Reading a minibinder's interface with an Ecp2 domain protein

A tryptophan, with its broad indole ring, sits on a strand near the end of the target, a fungal Ecp2 effector domain-containing protein from Sordariomyceta. The structures here, and every judgement that binding rises, falls or holds, come from computation rather than measurement.

Target sequence: MQFWALLTAVMATVVSAFPLEAAEDTGVTFYEHVNFAGYHYTIPSINRCWPMPQTISQKVSSVRFSRSGVSCAVFRNRSCLPPVLYAGIRETIRDLHLIGIGDEVGSVFCSGINRDDALNEEWLDGWL

Starting 73-residue minibinder: DIEKLYLLMSEDYKNGEEIFIFLLKSKKGNIFLKVKAKSLDEAIEKVKKKFKGRIENSYEDIKAWYEIQKKKQ

In silico complex, binder last:
Amino acid sequence: MQFWALLTAVMATVVSAFPLEAAEDTGVTFYEHVNFAGYHYTIPSINRCWPMPQTISQKVSSVRFSRSGVSCAVFRNRSCLPPVLYAGIRETIRDLHLIGIGDEVGSVFCSGINRDDALNEEWLDGWL
Amino acid sequence: DIEKLYLLMSEDYKNGEEIFIFLLKSKKGNIFLKVKAKSLDEAIEKVKKKFKGRIENSYEDIKAWYEIQKKKQ
Repeated sequence: MQFWALLTAVMATVVSAFPLEAAEDTGVTFYEHVNFAGYHYTIPSINRCWPMPQTISQKVSSVRFSRSGVSCAVFRNRSCLPPVLYAGIRETIRDLHLIGIGDEVGSVFCSGINRDDALNEEWLDGWL
Repeated sequence: DIEKLYLLMSEDYKNGEEIFIFLLKSKKGNIFLKVKAKSLDEAIEKVKKKFKGRIENSYEDIKAWYEIQKKKQ
């Protein structure tokens, strides 16, 4: 009998607006020191602005990408507001000082550049 | 609402298209947009259609920044 399936559907309906991004493994980790040492922070999701934790804000010296298809812009401020400090970080960098942004990162915005997930237009993040 | 549009980054995609990440800044909050288009001009037009002309800024600053980023690539 499928009436208990309806009860399950009702429960699912009650929680239908849940944030799935919190369970995502983004594979993008920022580190306090060069060569992936010290405190680290893996961003919880793509398509959203993430401030660096206070423990590494303005100390970030390396970044590790454990998956491809993600590109990041980084900012000195904590709110992903222009000016952009560096755009197009897509791969592991063991020493951010080599590209002139060591100890400067305060926030990051990453997005998927995988061919299969691109849409004509998509609202990623924002509050009105 | 007074809105300002910024380009945060762009990446090559496929079939001559690029992915553009915009920030739309307003007094009420910030909106981040991903737009796929064959050119920056097309991407800007898609944003303008989405917001029905509510965007108030010169797009020349966006175009200048985009050209600088493309030269780095």

The binder's first strand lies across target Ser71 and Phe75, and its third pairs with the target stretch from Asn120 to Asp125, which includes that tryptophan, Trp123. Each variant substitutes binder residues in the running best, initially the starting design.

Can Ile31→Gly be regarded as beneficial for engaging the target? Yes, it is predicted to help. The third-strand isoleucine rested against target Trp123 and Leu128. Glycine only grazes this region, but binder Leu24 and Phe51 now reach Trp123, suggesting that removing the side chain makes room for them. This becomes the running best.

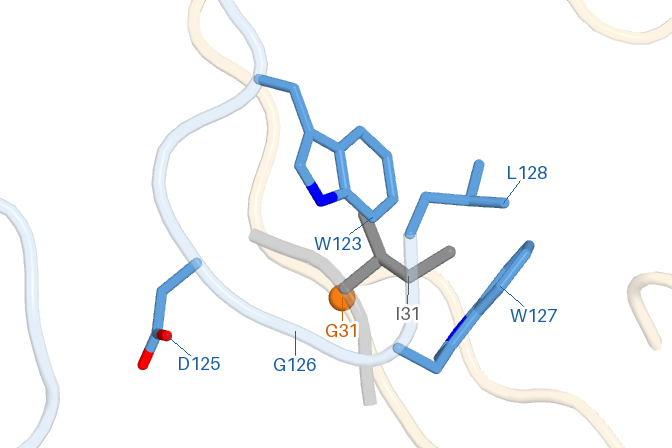
Ile31→Gly near target Trp123 and Leu128, with the old side chain gray, the new residue orange and target residues blue. In every panel, a dashed line is a polar contact in that particular model; a bond that most other predictions lack is treated as absent in the text.

How does binding shift, if at all, with Asp12→Glu, Ile19→Leu and Leu33→Ser? Predicted binding drops sharply. Position 12 had little contact to lose, and Leu19 still meets target Ile113. Ser33 gives up leucine's contact with target Trp123, and backbone hydrogen bonds to target Glu122 and Asp125 disappear. Weakened strand pairing is a plausible cause.

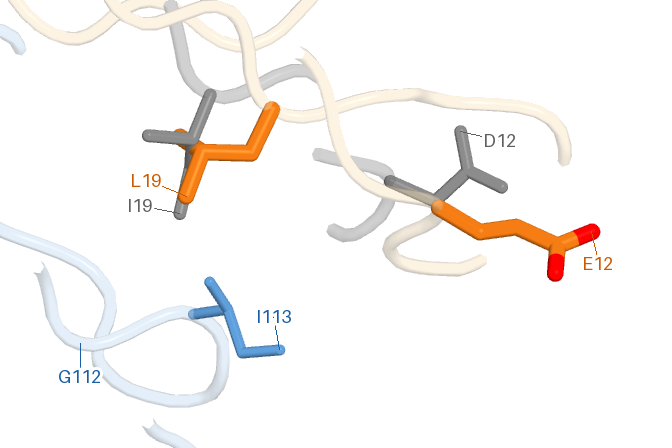
Ile19→Leu and Asp12→Glu with target Gly112 and Ile113.

How do Leu8→Lys, Lys34→Tyr and Lys36→Arg alter recognition of the target? Modelled recognition worsens greatly, and the binder cannot be placed reliably. Leu8 lay against target Phe75 and Val84, an oily surface ill suited to charge. Lys34 hydrogen-bonded to target Ser111 and Gly112, while Lys36 paired with target Asn120. Their separate effects are unknown.

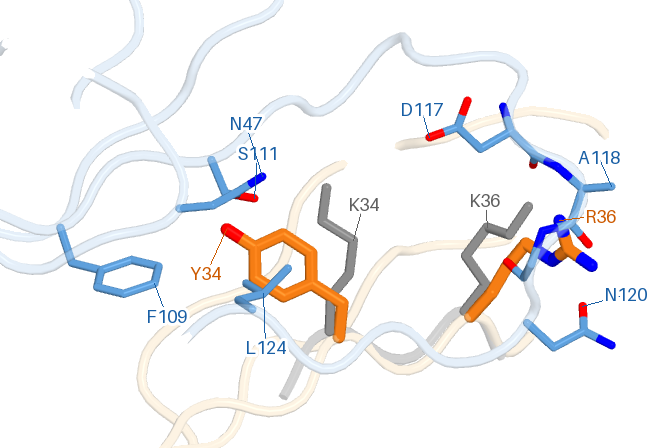
Lys34→Tyr and Lys36→Arg laid onto the earlier pose, near target Ser111, Asn120 and Leu124.

Do Leu33→Asn, Phe51→Leu and Gln73→Trp undermine what the running best does well? Yes, severely in the prediction, which finds no dependable arrangement. Gln73 had no lasting contact, but Leu33 and Phe51 both touched target Trp123. Making one polar and the other smaller may leave that ring poorly covered.

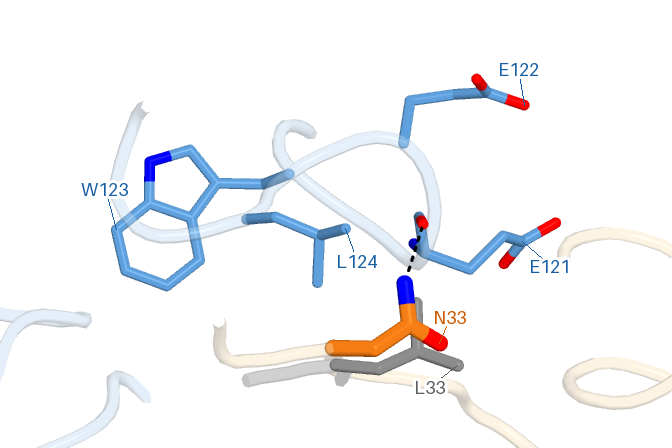
Leu33→Asn with target Glu121 through Leu124.

Can Met9→Asp, Gly31→Asn and Gln69→Ile be considered beneficial? No, they are predicted to be highly detrimental, leaving the binder's position uncertain. Met9 nestled against target Ser71 and Cys72, where aspartate could be costly to bury. Asn31 may crowd the space glycine opened, while Gln69 merely brushed target Ala87.

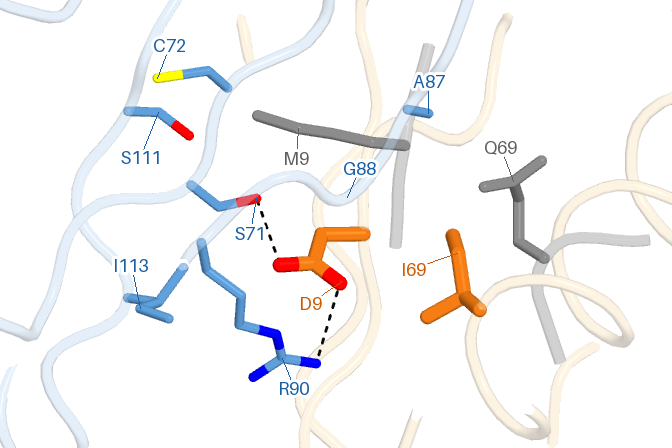
Met9→Asp and Gln69→Ile near target Ser71, Cys72 and Ala87.

Which way, if any, does binding move with Glu11→Asp? Computed binding moves far downward. This first-strand residue keeps its salt bridge to target Arg90 but loses its hydrogen bond to target Ser71, perhaps because aspartate is one carbon shorter. Binder Leu8 and Lys72 also lose contacts with target Val84 and Ala87, respectively.

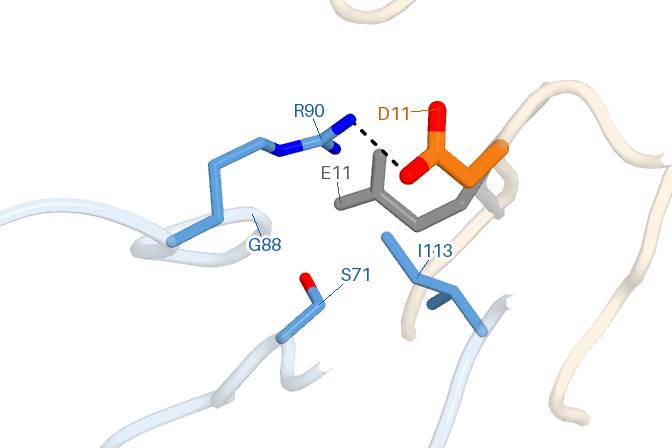
Glu11→Asp with target Ser71, Arg90 and Ile113.

How does Glu11→Leu alter recognition? It is predicted to worsen. Leucine touches target Gly112 and Ile113 but can form neither the Ser71 hydrogen bond nor the Arg90 salt bridge. Binder Lys34 also loses its bonds to target Ser111 and Gly112. New packing apparently fails to repay these polar losses.

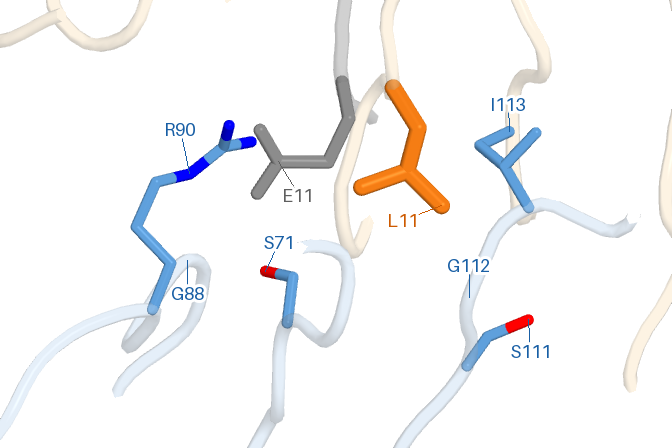
Glu11→Leu with target Ser71, Arg90, Gly112 and Ile113.

Do Asp12→Pro, Asn30→Phe and Ile68→Lys undermine the running best? No, they are predicted to build on it. Phe30 keeps the backbone hydrogen bond to target Trp127 and adds a hydrophobic contact with target Leu81. Pro12 and Lys68 have no steady contact, though binder Tyr13 and Lys34 gain polar links to target Asp117. No substitution is isolated, and all three carry forward.

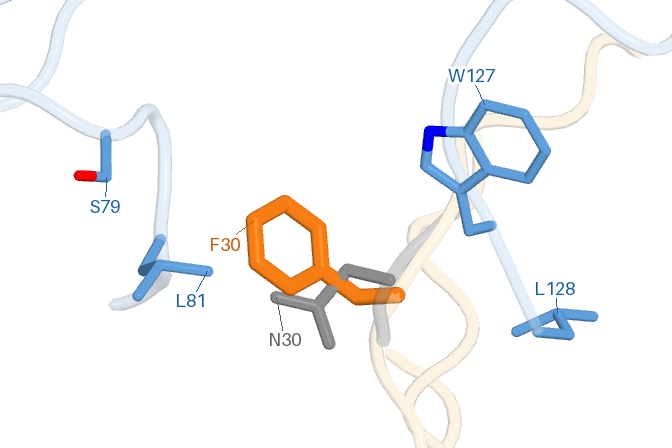
Asn30→Phe with target Leu81, Trp127 and Leu128.

Are Ile21→Leu and Phe32→Leu beneficial for engagement? No, predicted engagement is much poorer, and the binder shifts. Phe32 fitted against target Cys80 and Phe109 and paired with the backbone of target Leu124 and Asp125. Leu32 retains Phe109 but pairs with Gly126 instead, while Leu21 leaves target Leu124 for Ser111 through Ile113. Shape seems to matter beyond hydrophobicity.

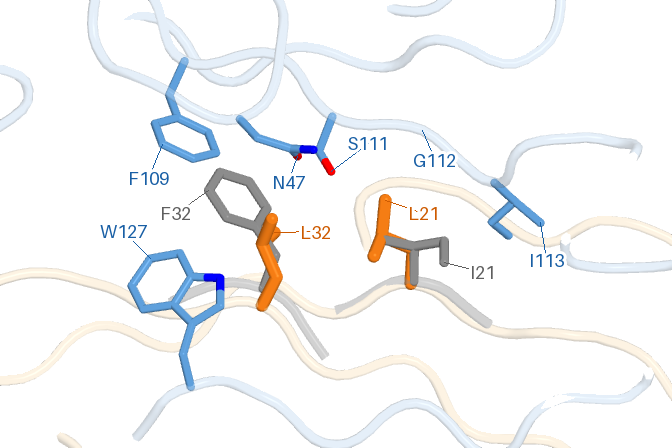
Phe32→Leu and Ile21→Leu near target Phe109, Ser111 and Ile113, with the old binder laid onto the new pose.

What happens to binding with Glu11→Asp and Leu23→Phe? It shifts upward in the model. On the second strand, Phe23 spans target Leu81 and Pro82, where leucine reached only Leu81. Asp11 now keeps both the target Ser71 hydrogen bond and the Arg90 salt bridge. Its earlier penalty evidently depends on context, which here includes Phe23 and the three substitutions just adopted. Both changes join the running best.

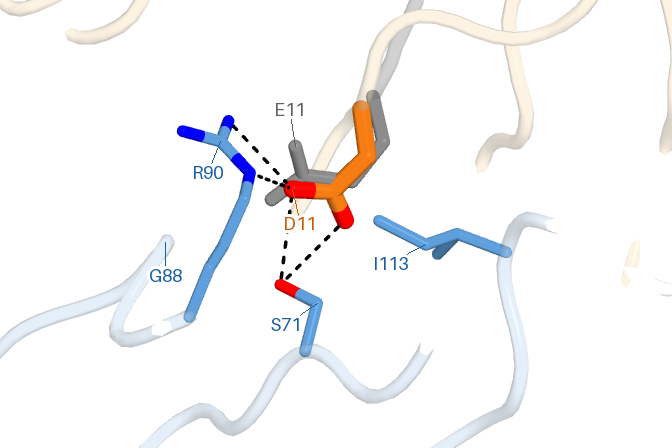
Glu11→Asp with target Ser71, Arg90 and Ile113.

How do Leu8→Ala, Leu24→Pro and Lys34→Leu affect recognition? Predicted recognition deteriorates badly, with no trustworthy placement. Alanine offers little to target Phe75 and Val84, and leucine cannot reproduce Lys34's side-chain hydrogen bonds. Proline could distort the second strand, where Leu24 met target Leu128.

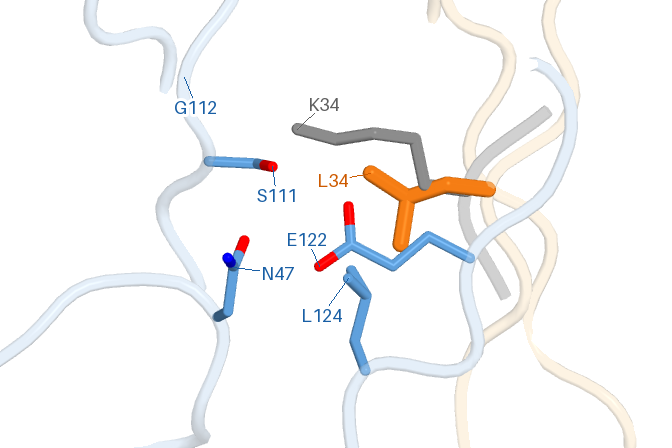
Lys34→Leu laid onto the earlier pose, near target Ser111, Gly112 and Leu124.

Does Lys46→Arg undermine the running best? No, it is predicted to keep pace. From the first helix, arginine preserves the contact with target Glu121 and adds a hydrogen bond to the target Asn120 backbone. The extra bond brings no evident benefit, so lysine stays.

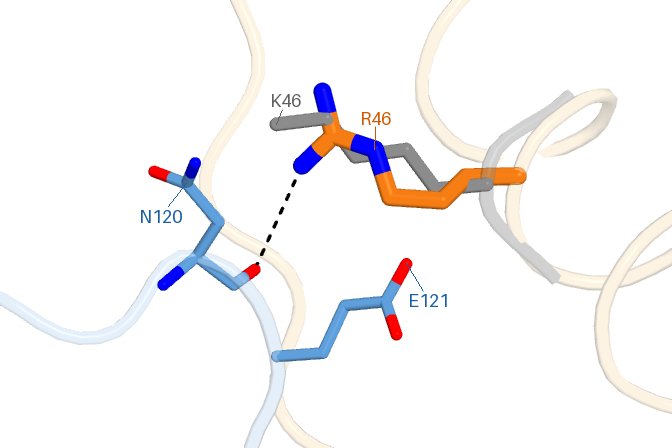
Lys46→Arg with target Asn120 and Glu121.

Can Tyr6→Lys and Leu8→Lys be regarded as beneficial? No, they are expected to be very harmful, and the binder sits differently. Tyr6's contact with target Pro82 and Leu8's with target Phe75 and Val84 vanish, leaving Lys8 just skimming target Ile99. That nonpolar patch probably disfavors charged partners.

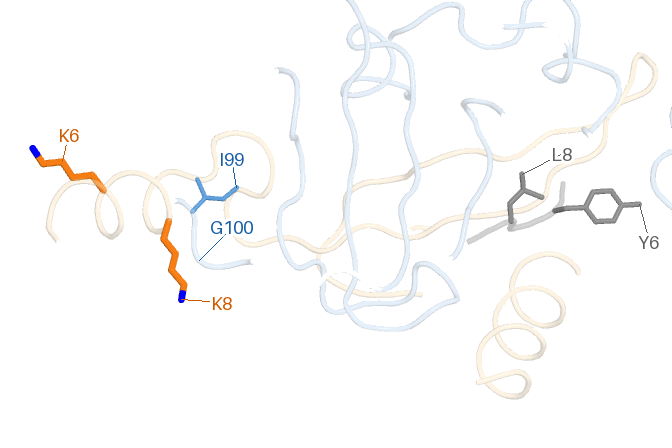
Leu8→Lys and Tyr6→Lys with target Ile99 and Gly100, the old binder laid onto the new pose.

How does binding respond to Val35→Pro and Lys72→Gln? Predicted binding falls steeply. Gln72 stays against target Tyr86, hydrogen-bonding there instead of to Ala87. Position 35 makes little contact either way, but proline could deform the third strand, and neighboring Lys36 does lose its bond to target Ala118.

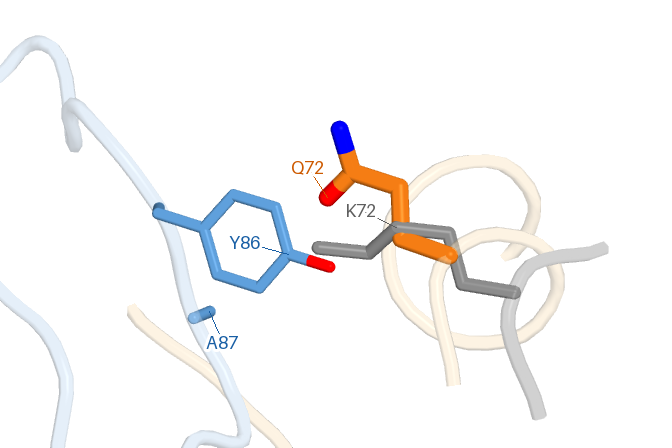
Lys72→Gln with target Tyr86 and Ala87.

How do Lys14→Phe and Phe30→Tyr alter recognition? Computed recognition is about unchanged. Tyr30 preserves the contacts with target Leu81 and Trp127, suggesting that either ring serves. Phe14 newly leans on target Arg115, without a net gain for the pair. Neither is retained.

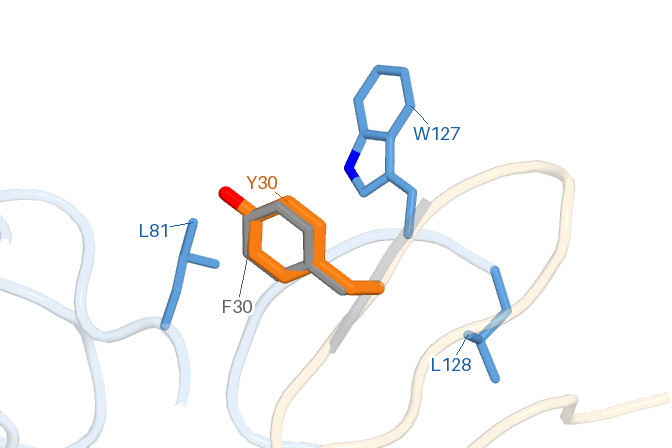
Phe30→Tyr with target Leu81, Trp127 and Leu128.

Do Tyr13→Asn and Lys36→Phe undermine the running best? Yes, according to the prediction. Tyr13 covered target Ile113, Asn114 and Ala118 and hydrogen-bonded to the Arg115 backbone, whereas the smaller asparagine scarcely reaches that loop. Phe36 keeps backbone pairing with target Asn120 and touches Arg115 but loses the Ala118 hydrogen bond. Either loss could contribute.

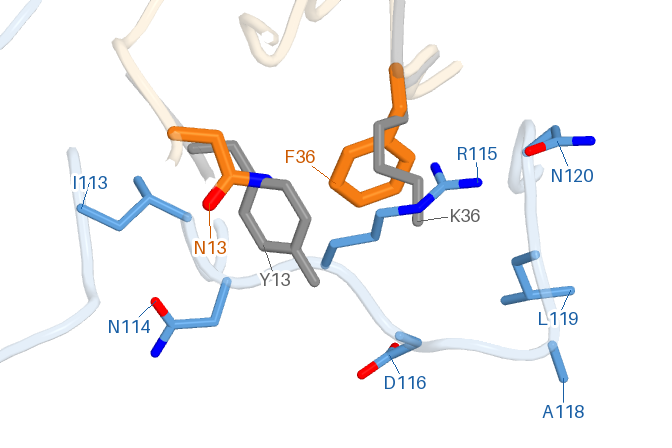
Lys36→Phe and Tyr13→Asn with the target loop from Ile113 to Asn120.

Are Leu8→Met, Phe32→Met and Lys34→Tyr beneficial for engagement? No, the model rates them strongly detrimental and cannot settle on a position. Flexible methionines may fit less snugly against target Phe75 and Phe109, and tyrosine may not reproduce lysine's bonds to target Ser111 and Gly112.

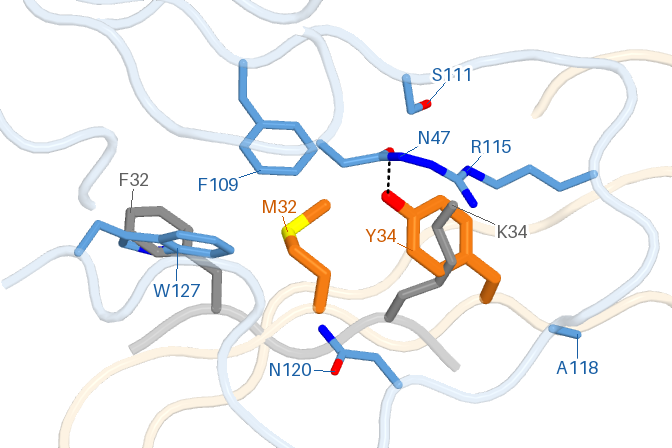
Lys34→Tyr and Phe32→Met near target Phe109, Ser111 and Asn120.

The overall best carries Glu11→Asp, Asp12→Pro, Leu23→Phe, Asn30→Phe, Ile31→Gly and Ile68→Lys. It is predicted to bind far better than the start, with a confidently modelled interface.

Final sequence: DIEKLYLLMSDPYKNGEEIFIFFLKSKKGFGFLKVKAKSLDEAIEKVKKKFKGRIENSYEDIKAWYEKQKKKQ

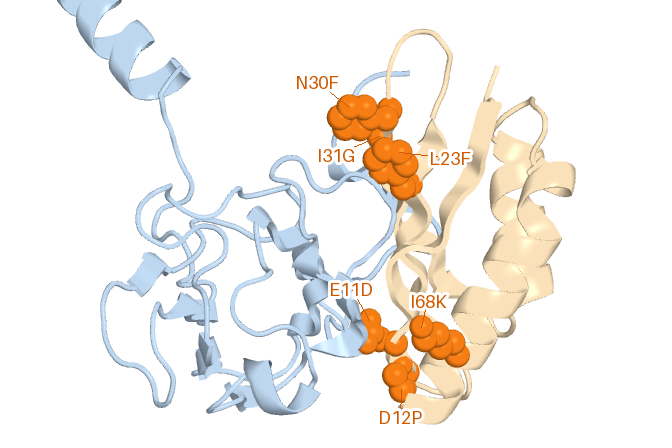
The final complex, with the target pale blue, the binder pale orange and side chains that differ from the start as orange spheres.

The predictions favor a third strand paired with the target backbone from Asn120 to Trp127. Along it, they favor an aromatic ring at binder position 30 for target Leu81, glycine at 31, phenylalanine at 32 for target Cys80 and Phe109, leucine at 33 for target Trp123, and lysine at 34 for target Ser111 and Gly112. Binder Phe51 adds cover for Trp123.

Elsewhere, they favor hydrophobic binder residues at 6, 8, 9 and 23 against target Cys72, Phe75, Leu81, Pro82 and Val84, and tyrosine at 13 against the loop around target Arg115. Binder position 11 suits an acid able to reach both target Ser71 and Arg90.

They disfavor charge on the nonpolar patch, small polar replacements for Tyr13 or Leu33, prolines at 24 or 35, and rearranged strand pairing. Apart from positions 11 and 31, these preferences rest on combined substitutions and are correspondingly less certain.